# Fitting a nanobody to a phage terminase subunit

Lysine, glutamine, leucine, tyrosine and a nearby histidine-bearing loop make this helical site a mixed chemical problem. A binder has to cover greasy surface without stranding polar groups away from water or a partner. The target is a phage small terminase subunit from Providencia, possibly just one domain of it, and the binder is a 118-residue nanobody.

Target sequence: MADEVFTRTLVWHIDAGLYTEALHMAEYAIQFNLPLPDNYNRTLATVLVDEICDWSLAVKASGKEDEVTASLDDLLKLERITAQSDMPDGARAKLYKVIGLTLKNDDKQQTLALEYLQKAILIDKDIGVKKELNSYYGQCVSKKTKRLKNSNNRVAPACHGGTAIIKG

Starting nanobody: QVKLEESGGGLVQAGGSLRLSCAASGSTDSINSTGWFRQAPGKEREFVADIVIIIDQTYYADSVKGRFTIYRDNYKNTVYLQMNSLKPEDTAVYYCNAELLGSEEEYWGQGTQVTVSS

Here is the predicted structure of the unmutated complex.
Amino acid sequence: MADEVFTRTLVWHIDAGLYTEALHMAEYAIQFNLPLPDNYNRTLATVLVDEICDWSLAVKASGKEDEVTASLDDLLKLERITAQSDMPDGARAKLYKVIGLTLKNDDKQQTLALEYLQKAILIDKDIGVKKELNSYYGQCVSKKTKRLKNSNNRVAPACHGGTAIIKG
Amino acid sequence: QVKLEESGGGLVQAGGSLRLSCAASGSTDSINSTGWFRQAPGKEREFVADIVIIIDQTYYADSVKGRFTIYRDNYKNTVYLQMNSLKPEDTAVYYCNAELLGSEEEYWGQGTQVTVSS
Repeated sequence: MADEVFTRTLVWHIDAGLYTEALHMAEYAIQFNLPLPDNYNRTLATVLVDEICDWSLAVKASGKEDEVTASLDDLLKLERITAQSDMPDGARAKLYKVIGLTLKNDDKQQTLALEYLQKAILIDKDIGVKKELNSYYGQCVSKKTKRLKNSNNRVAPACHGGTAIIKG
Repeated sequence: QVKLEESGGGLVQAGGSLRLSCAASGSTDSINSTGWFRQAPGKEREFVADIVIIIDQTYYADSVKGRFTIYRDNYKNTVYLQMNSLKPEDTAVYYCNAELLGSEEEYWGQGTQVTVSS
């Protein structure tokens, strides 16, 4: 009963957009397997992923820039604290998708964005990241042509960072 | 470790067709893309075609679009390059390349010679 008050308060922090505080509470609640209020059919980890990520996706789809969504740091913490939790493939794929789409906005994080989008589609083929992945792989075709002039190994982070071996 | 073996090269007259095969063996479950590159004497190796498995998408160099088709056979871990309407400019050693998912690891075959006579 007291545990349900704790997890109810946690959900209210998520509803209020107080994600950093909510995730501090969530780490404790997951570690000690605290029950959700109102006898939810989903685990706490799944509820957290669904609520946080569904909102992030809705904001991205609508283009409303003023809305508060979980930061990259909060999303990565959510991934970490739920790493050992049991959840449906669709929920875990959704978390990877949201992380990948968030990373995509930073020109310096394109390799990591690709890795997360790949993890998402591997878990759920219908998660809806094929266009983003196609954009990355299409750019790699152009870069592969130029990178074959570089006969040295490694350091080619375009599609996957592999090295080309040129033999005459 | 992944091992790639090309086959299907040879001599063909201009306007003819060939089908190259790239058979993968070893730890093939991690392969995300398999493609073809070619190198003519005195020239740099150039991209020809690629297939990316996780999105089931193909890509082609402009010089071969409409003439070449890349496809795979899931049962045999084999990727094919159907080359139609061949031109003398297509004469080259064709190399198979495989790239692993989420990794810098890639593998190359030994190459197969394609010669297109006038």

The structures are models, and every effect on binding comes from a calculation of the interface, not an experiment. Residues are numbered sequentially along each chain, without an antibody numbering scheme. Each mutant is made from the best design so far and compared with it.

## 1. What does Y59S do in CDR2?

Result: Predicted binding is much weaker. The binder's Y59 hydrogen-bonds to the target's N134 and lies against Y137, G138 and V141. Serine keeps a hydroxyl but lacks the ring's reach and surface, which probably explains why the mutant finds no reliable binding position.

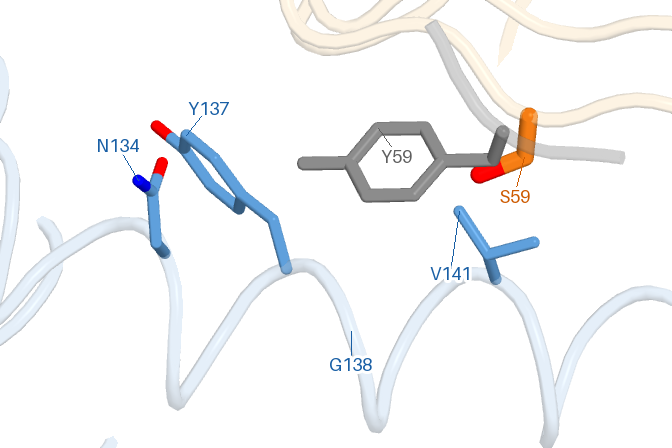
Y59S near N134, Y137, G138 and V141, with the old side chain gray, the new one orange and target residues blue. These views use one predicted model apiece and draw its polar contacts as dashes; the description keeps to bonds found in a majority of the models.

## 2. How does I55F/E99W/L101S/S103W fare?

Result: The model predicts far weaker binding and cannot place the nanobody convincingly. In CDR2, I55 had rested against the target's K130, L133, N134 and Y137. In CDR3, E99 had a salt bridge to K144, L101 met Q118 and L122, and the S103 backbone hydrogen-bonded to H160. Three new aromatics may crowd the interface, but no substitution can be singled out.

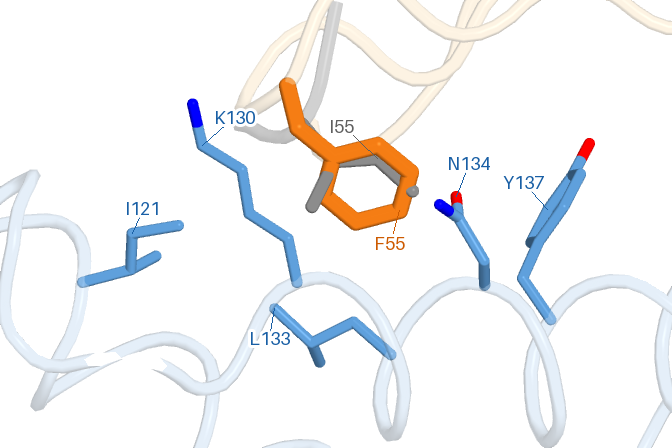
I55F beside the target's K130, L133, N134 and Y137.

## 3. What about D50S/I55M/G102K/E105D?

Result: Predicted binding drops sharply, with no dependable pose. D50 in CDR2 only grazed the target's K144, and G102 and E105 in CDR3 had no steady partners. That makes trading the well-packed I55 for flexible methionine a suspect, though an untested one.

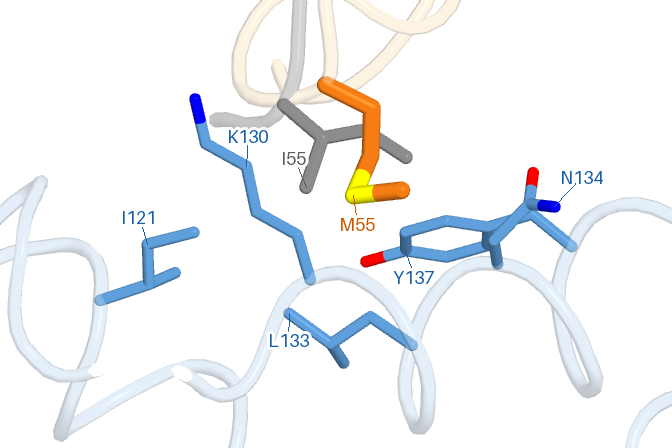
I55M with target residues K130, L133, N134 and Y137.

## 4. How does CDR2 respond to I54T?

Result: Binding is predicted to be much weaker, and the pose becomes uncertain. I54 nestles against the target's Q118, I121 and Y137. Threonine is similarly branched but smaller and polar, so this patch appears to need more hydrocarbon.

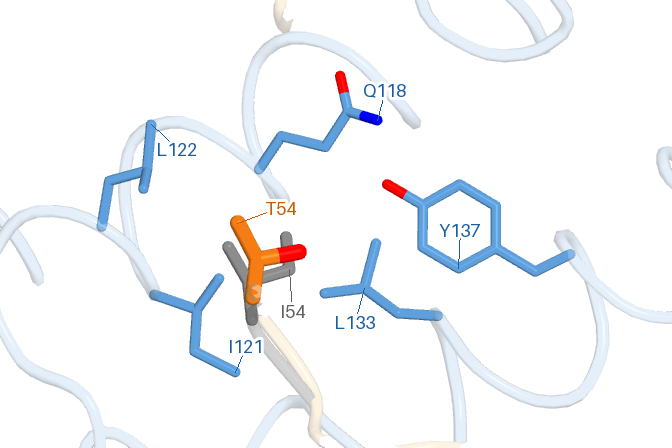
I54T among the target's Q118, I121, L122 and Y137.

## 5. What happens with I54E/Y59S?

Result: Again, predicted binding is far weaker, with no trustworthy pose. Glutamate would bring a charge up to the target's greasy I121, but Y59S was damaging alone, so the cost of I54E is unknown.

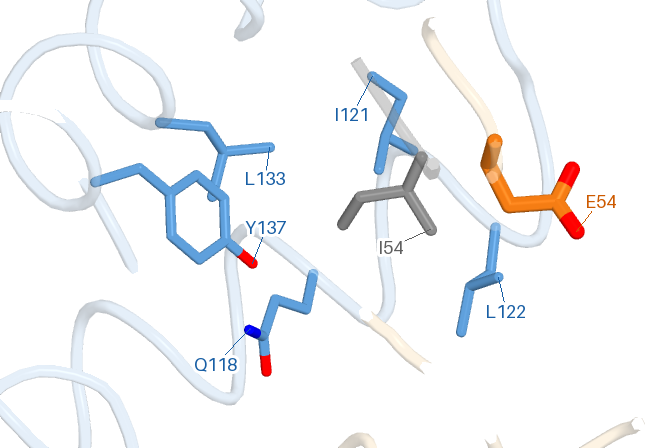
I54E, laid onto the earlier design's pose, near the target's Q118, I121 and Y137.

## 6. What does Q57L change in CDR2?

Result: Predicted binding weakens greatly, and the model settles on no clear arrangement. Q57 leans on the target's N134. A polar amide may suit that neighbor better than leucine does, but this contact hardly explains so large an effect.

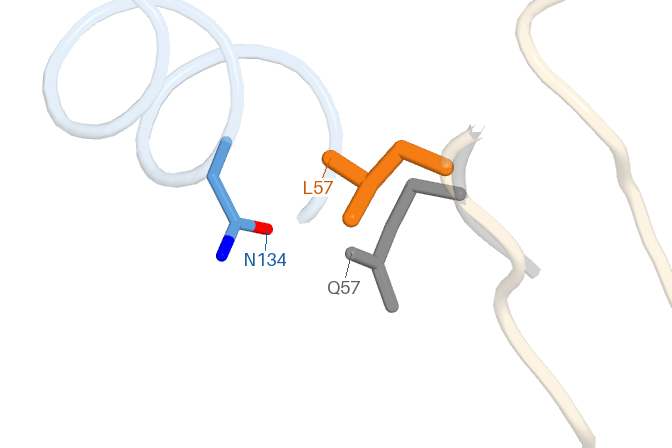
Q57L next to the target's N134.

## 7. Where does I54L/E104T lead?

Result: Predicted binding is stronger, and both substitutions are carried forward. L54 keeps the target's Q118 and I121 while trading Y137 for L122, a natural hydrophobic partner. In CDR3, E104 had only brushed the target's loop, whereas T104 rests on its P157. The binder's E99 also gains a hydrogen bond to the backbone of C159. The credit cannot be divided.

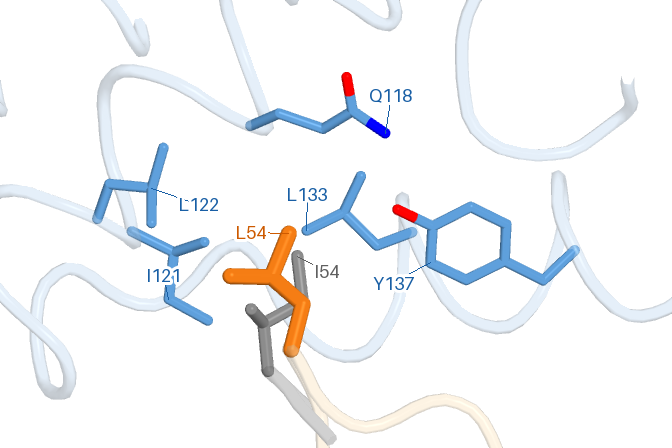
I54L among target residues Q118, I121, L122 and Y137.

## 8. How does L54I/G102R/S103T/T104E compare?

Result: This mutant has weaker predicted binding. R102 reaches the target's K119, putting like charges together, and T103 makes little contact. The two reversions lose the packing against L122 and P157. Any of these could contribute.

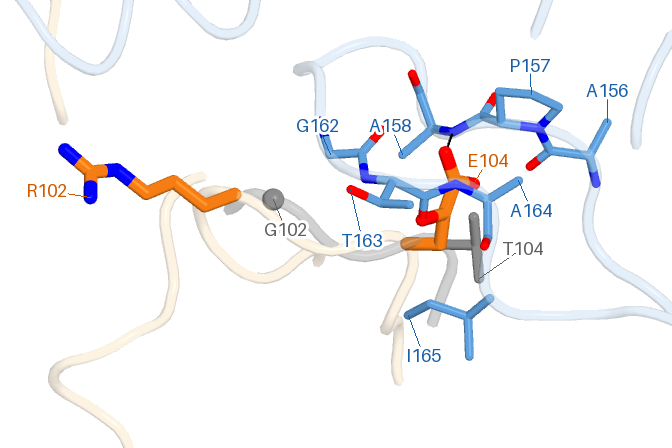
T104E and G102R, with the target's A156, P157, A158, G162 and T163.

## 9. What does G102F do in CDR3?

Result: Predicted binding strengthens, and this becomes the best design so far. Glycine only skimmed the target's loop. Phenylalanine lies across E115, Q118, K119 and L122, and its backbone hydrogen-bonds to that of H160. Even charged side chains have hydrocarbon stems, and the ring probably gains by covering them along with the leucine.

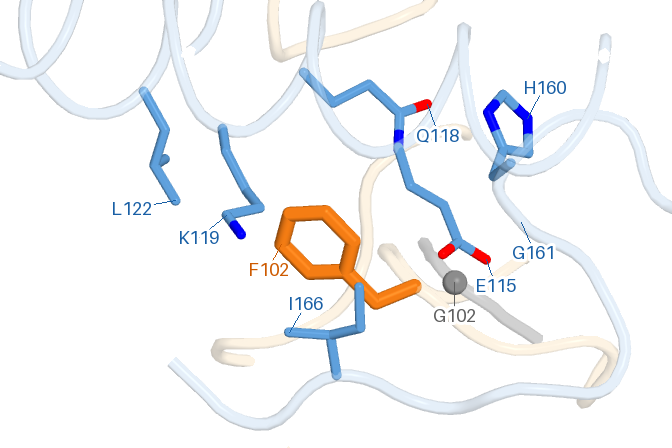
G102F with the target's E115, Q118, K119, L122 and H160.

## 10. What about S103T on its own?

Result: Binding is predicted to weaken. S103, in CDR3, lightly touches the target's A158 and H160 to G162, while threonine brushes only G161. Salt bridges appear from the binder's D50 to K144 and from E99 to R147, so the contacts do not readily explain the loss.

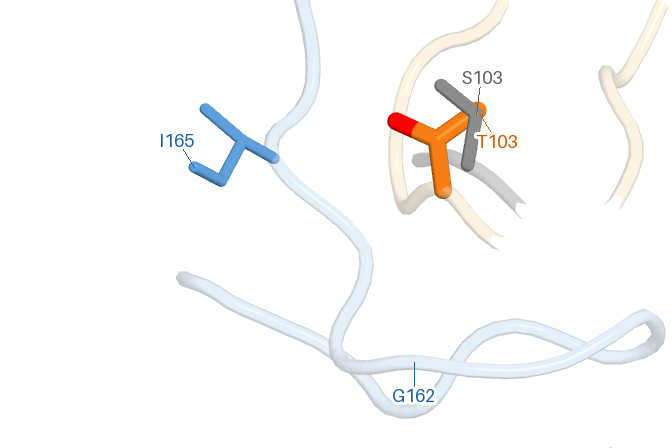
S103T near the target's G162 and I165.

## 11. And S103P?

Result: Predicted binding is weaker here too. Proline has no lasting target contact. The binder's D50 takes over from E99 in pairing with the target's K144, and L101 gains H160, but N32 loses its hydrogen bond to H160 and Q57 leaves N134. Both proline and threonine restrict the backbone more than serine, so CDR3 may need freedom here.

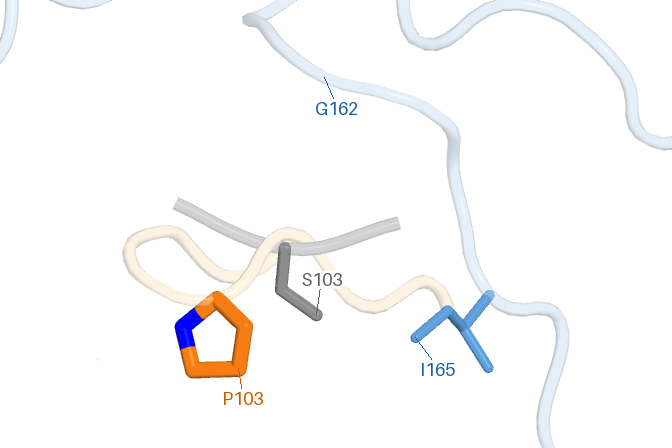
S103P alongside target residues G162 and I165.

## 12. What does L100I/T104P do to CDR3?

Result: Predicted binding is essentially unchanged, and the pair is not kept. Position 100 grazes the target's H160 either way, and position 104 now only skims the loop around A158 and G162, as threonine or proline. Such light contacts probably leave little to gain or lose.

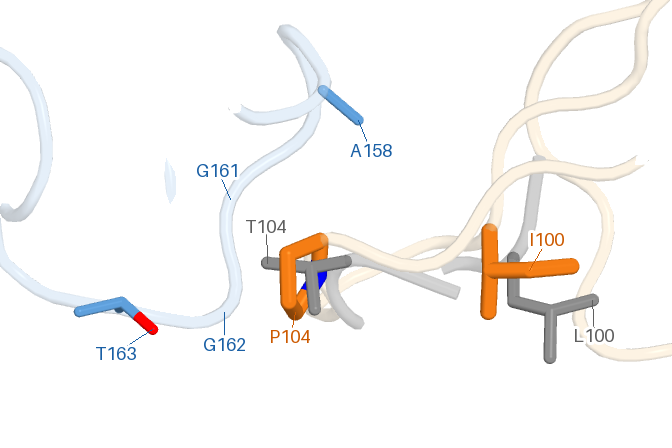
T104P and L100I, with the target's A158, G161, G162 and T163.

## 13. What happens with L54W?

Result: Much weaker binding is predicted, without a credible pose. Leucine fits against the target's Q118, I121 and L122, where tryptophan is probably too bulky. Together with I54T, this suggests that size and hydrophobicity both matter.

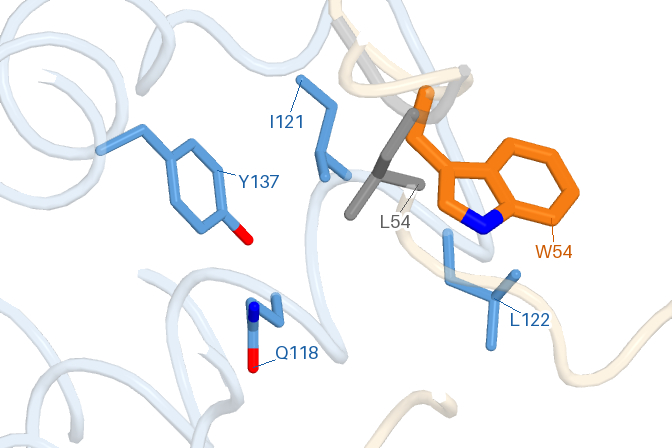
L54W beside the target's Q118, I121, L122 and Y137.

## 14. How does S33N/I55D fare?

Result: Predicted binding falls steeply, and the nanobody's placement is uncertain. S33 in CDR1 had hydrogen-bonded to the target's H160, and I55 had covered L133 and Y137. Burying aspartate there should be costly, although the longer asparagine could also disturb H160.

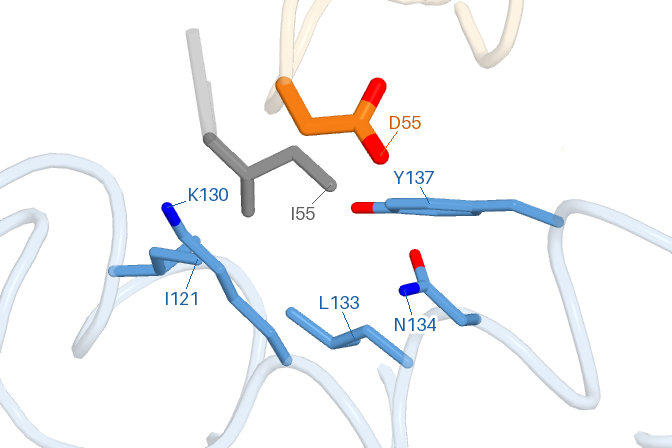
I55D near target residues K130, L133, N134 and Y137.

## 15. What follows from V52S/L101H?

Result: The mutant is predicted to bind far more weakly. In CDR2, valine touched the target's Y137 and H160, while serine keeps only Y137. In CDR3, leucine sat against Q118 and L122, while histidine just grazes L122. The lost hydrophobic packing seems to outweigh a new salt bridge from the binder's E44 to the target's K149.

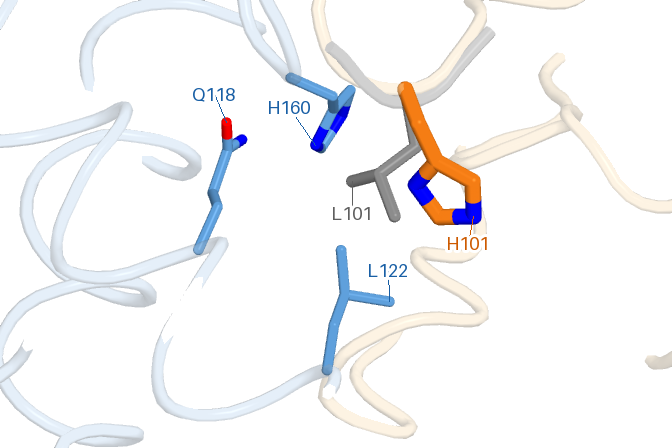
L101H with the target's Q118, L122 and H160.

## 16. Where does N32D/T34I/L54I/E99P lead?

Result: Predicted binding is stronger, and all four substitutions are carried forward. In CDR1, D32 keeps the hydrogen bond to the target's Y137 and now packs against it, but loses the bond to H160. Position 34 still has no steady partner, and I54 keeps leucine's contacts.

P99 stays against H160 but gives up the salt bridge to K144, which the framework's F47 now meets as the pose shifts. Proline might brace CDR3, but the gain belongs to the set.

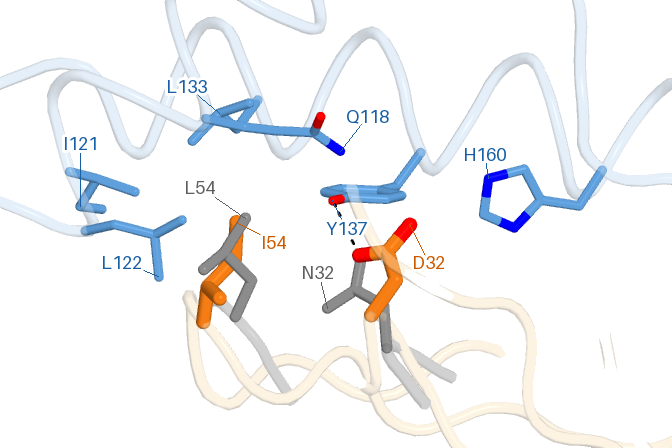
L54I and N32D, with the target's Q118, I121, L122, Y137 and H160.

## 17. What does D32G/L100K do?

Result: Predicted binding is much weaker. Glycine abandons D32's hydrogen bond and packing with the target's Y137, while K100 grazes G161 instead of H160. The pose moves, and the binder's L101 loses Q118. Releasing Y137 is a plausible cause, though the lysine may share the blame.

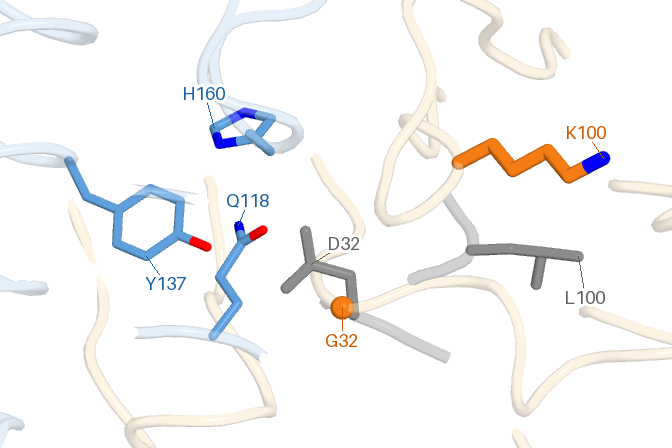
D32G and L100K near the target's Q118, Y137 and H160.

## What this target wants

The best design overall is mutant 16, which differs from the start by N32D/T34I/E99P/G102F/E104T. Its predicted binding is far stronger than the starting nanobody's, though the modelled interface is only moderately confident.

Final nanobody: QVKLEESGGGLVQAGGSLRLSCAASGSTDSIDSIGWFRQAPGKEREFVADIVIIIDQTYYADSVKGRFTIYRDNYKNTVYLQMNSLKPEDTAVYYCNAPLLFSTEEYWGQGTQVTVSS

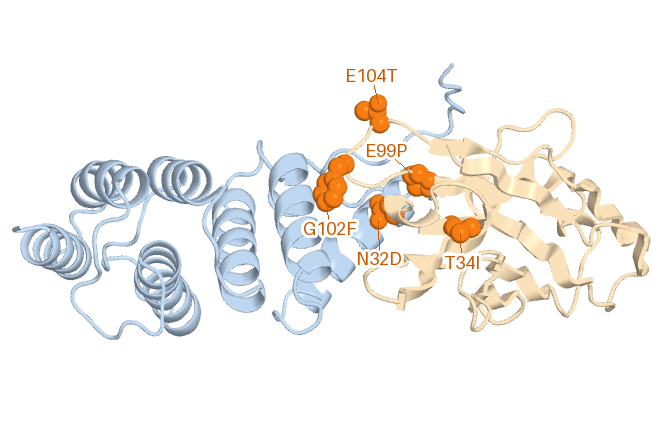
The final complex, with the target pale blue, the binder pale orange and side chains that differ from the start as orange spheres.

The predictions favor covering two helical patches. Around the target's Q118, I121 and L122, they favor isoleucine or leucine at binder position 54 and phenylalanine at 102, with L101 alongside. Around the target's N134 and Y137, they favor tyrosine at 59, supported by V52, I55 and a hydrogen-bonding side chain at 32. Support for positions 32, 52, 55 and 101 comes only from contacts and combined substitutions.

At the edges, the binder's F37, F47 and D50 surround the target's K144, while P99, E106 and W108 meet the loop from H160 to T163. Extra salt bridges do not guarantee stronger predicted binding.

The predictions argue against threonine or tryptophan at 54, serine at 59, leucine in place of Q57, and threonine or proline in place of S103. They favor well-sized hydrophobic side chains, with polar groups placed where they have a partner.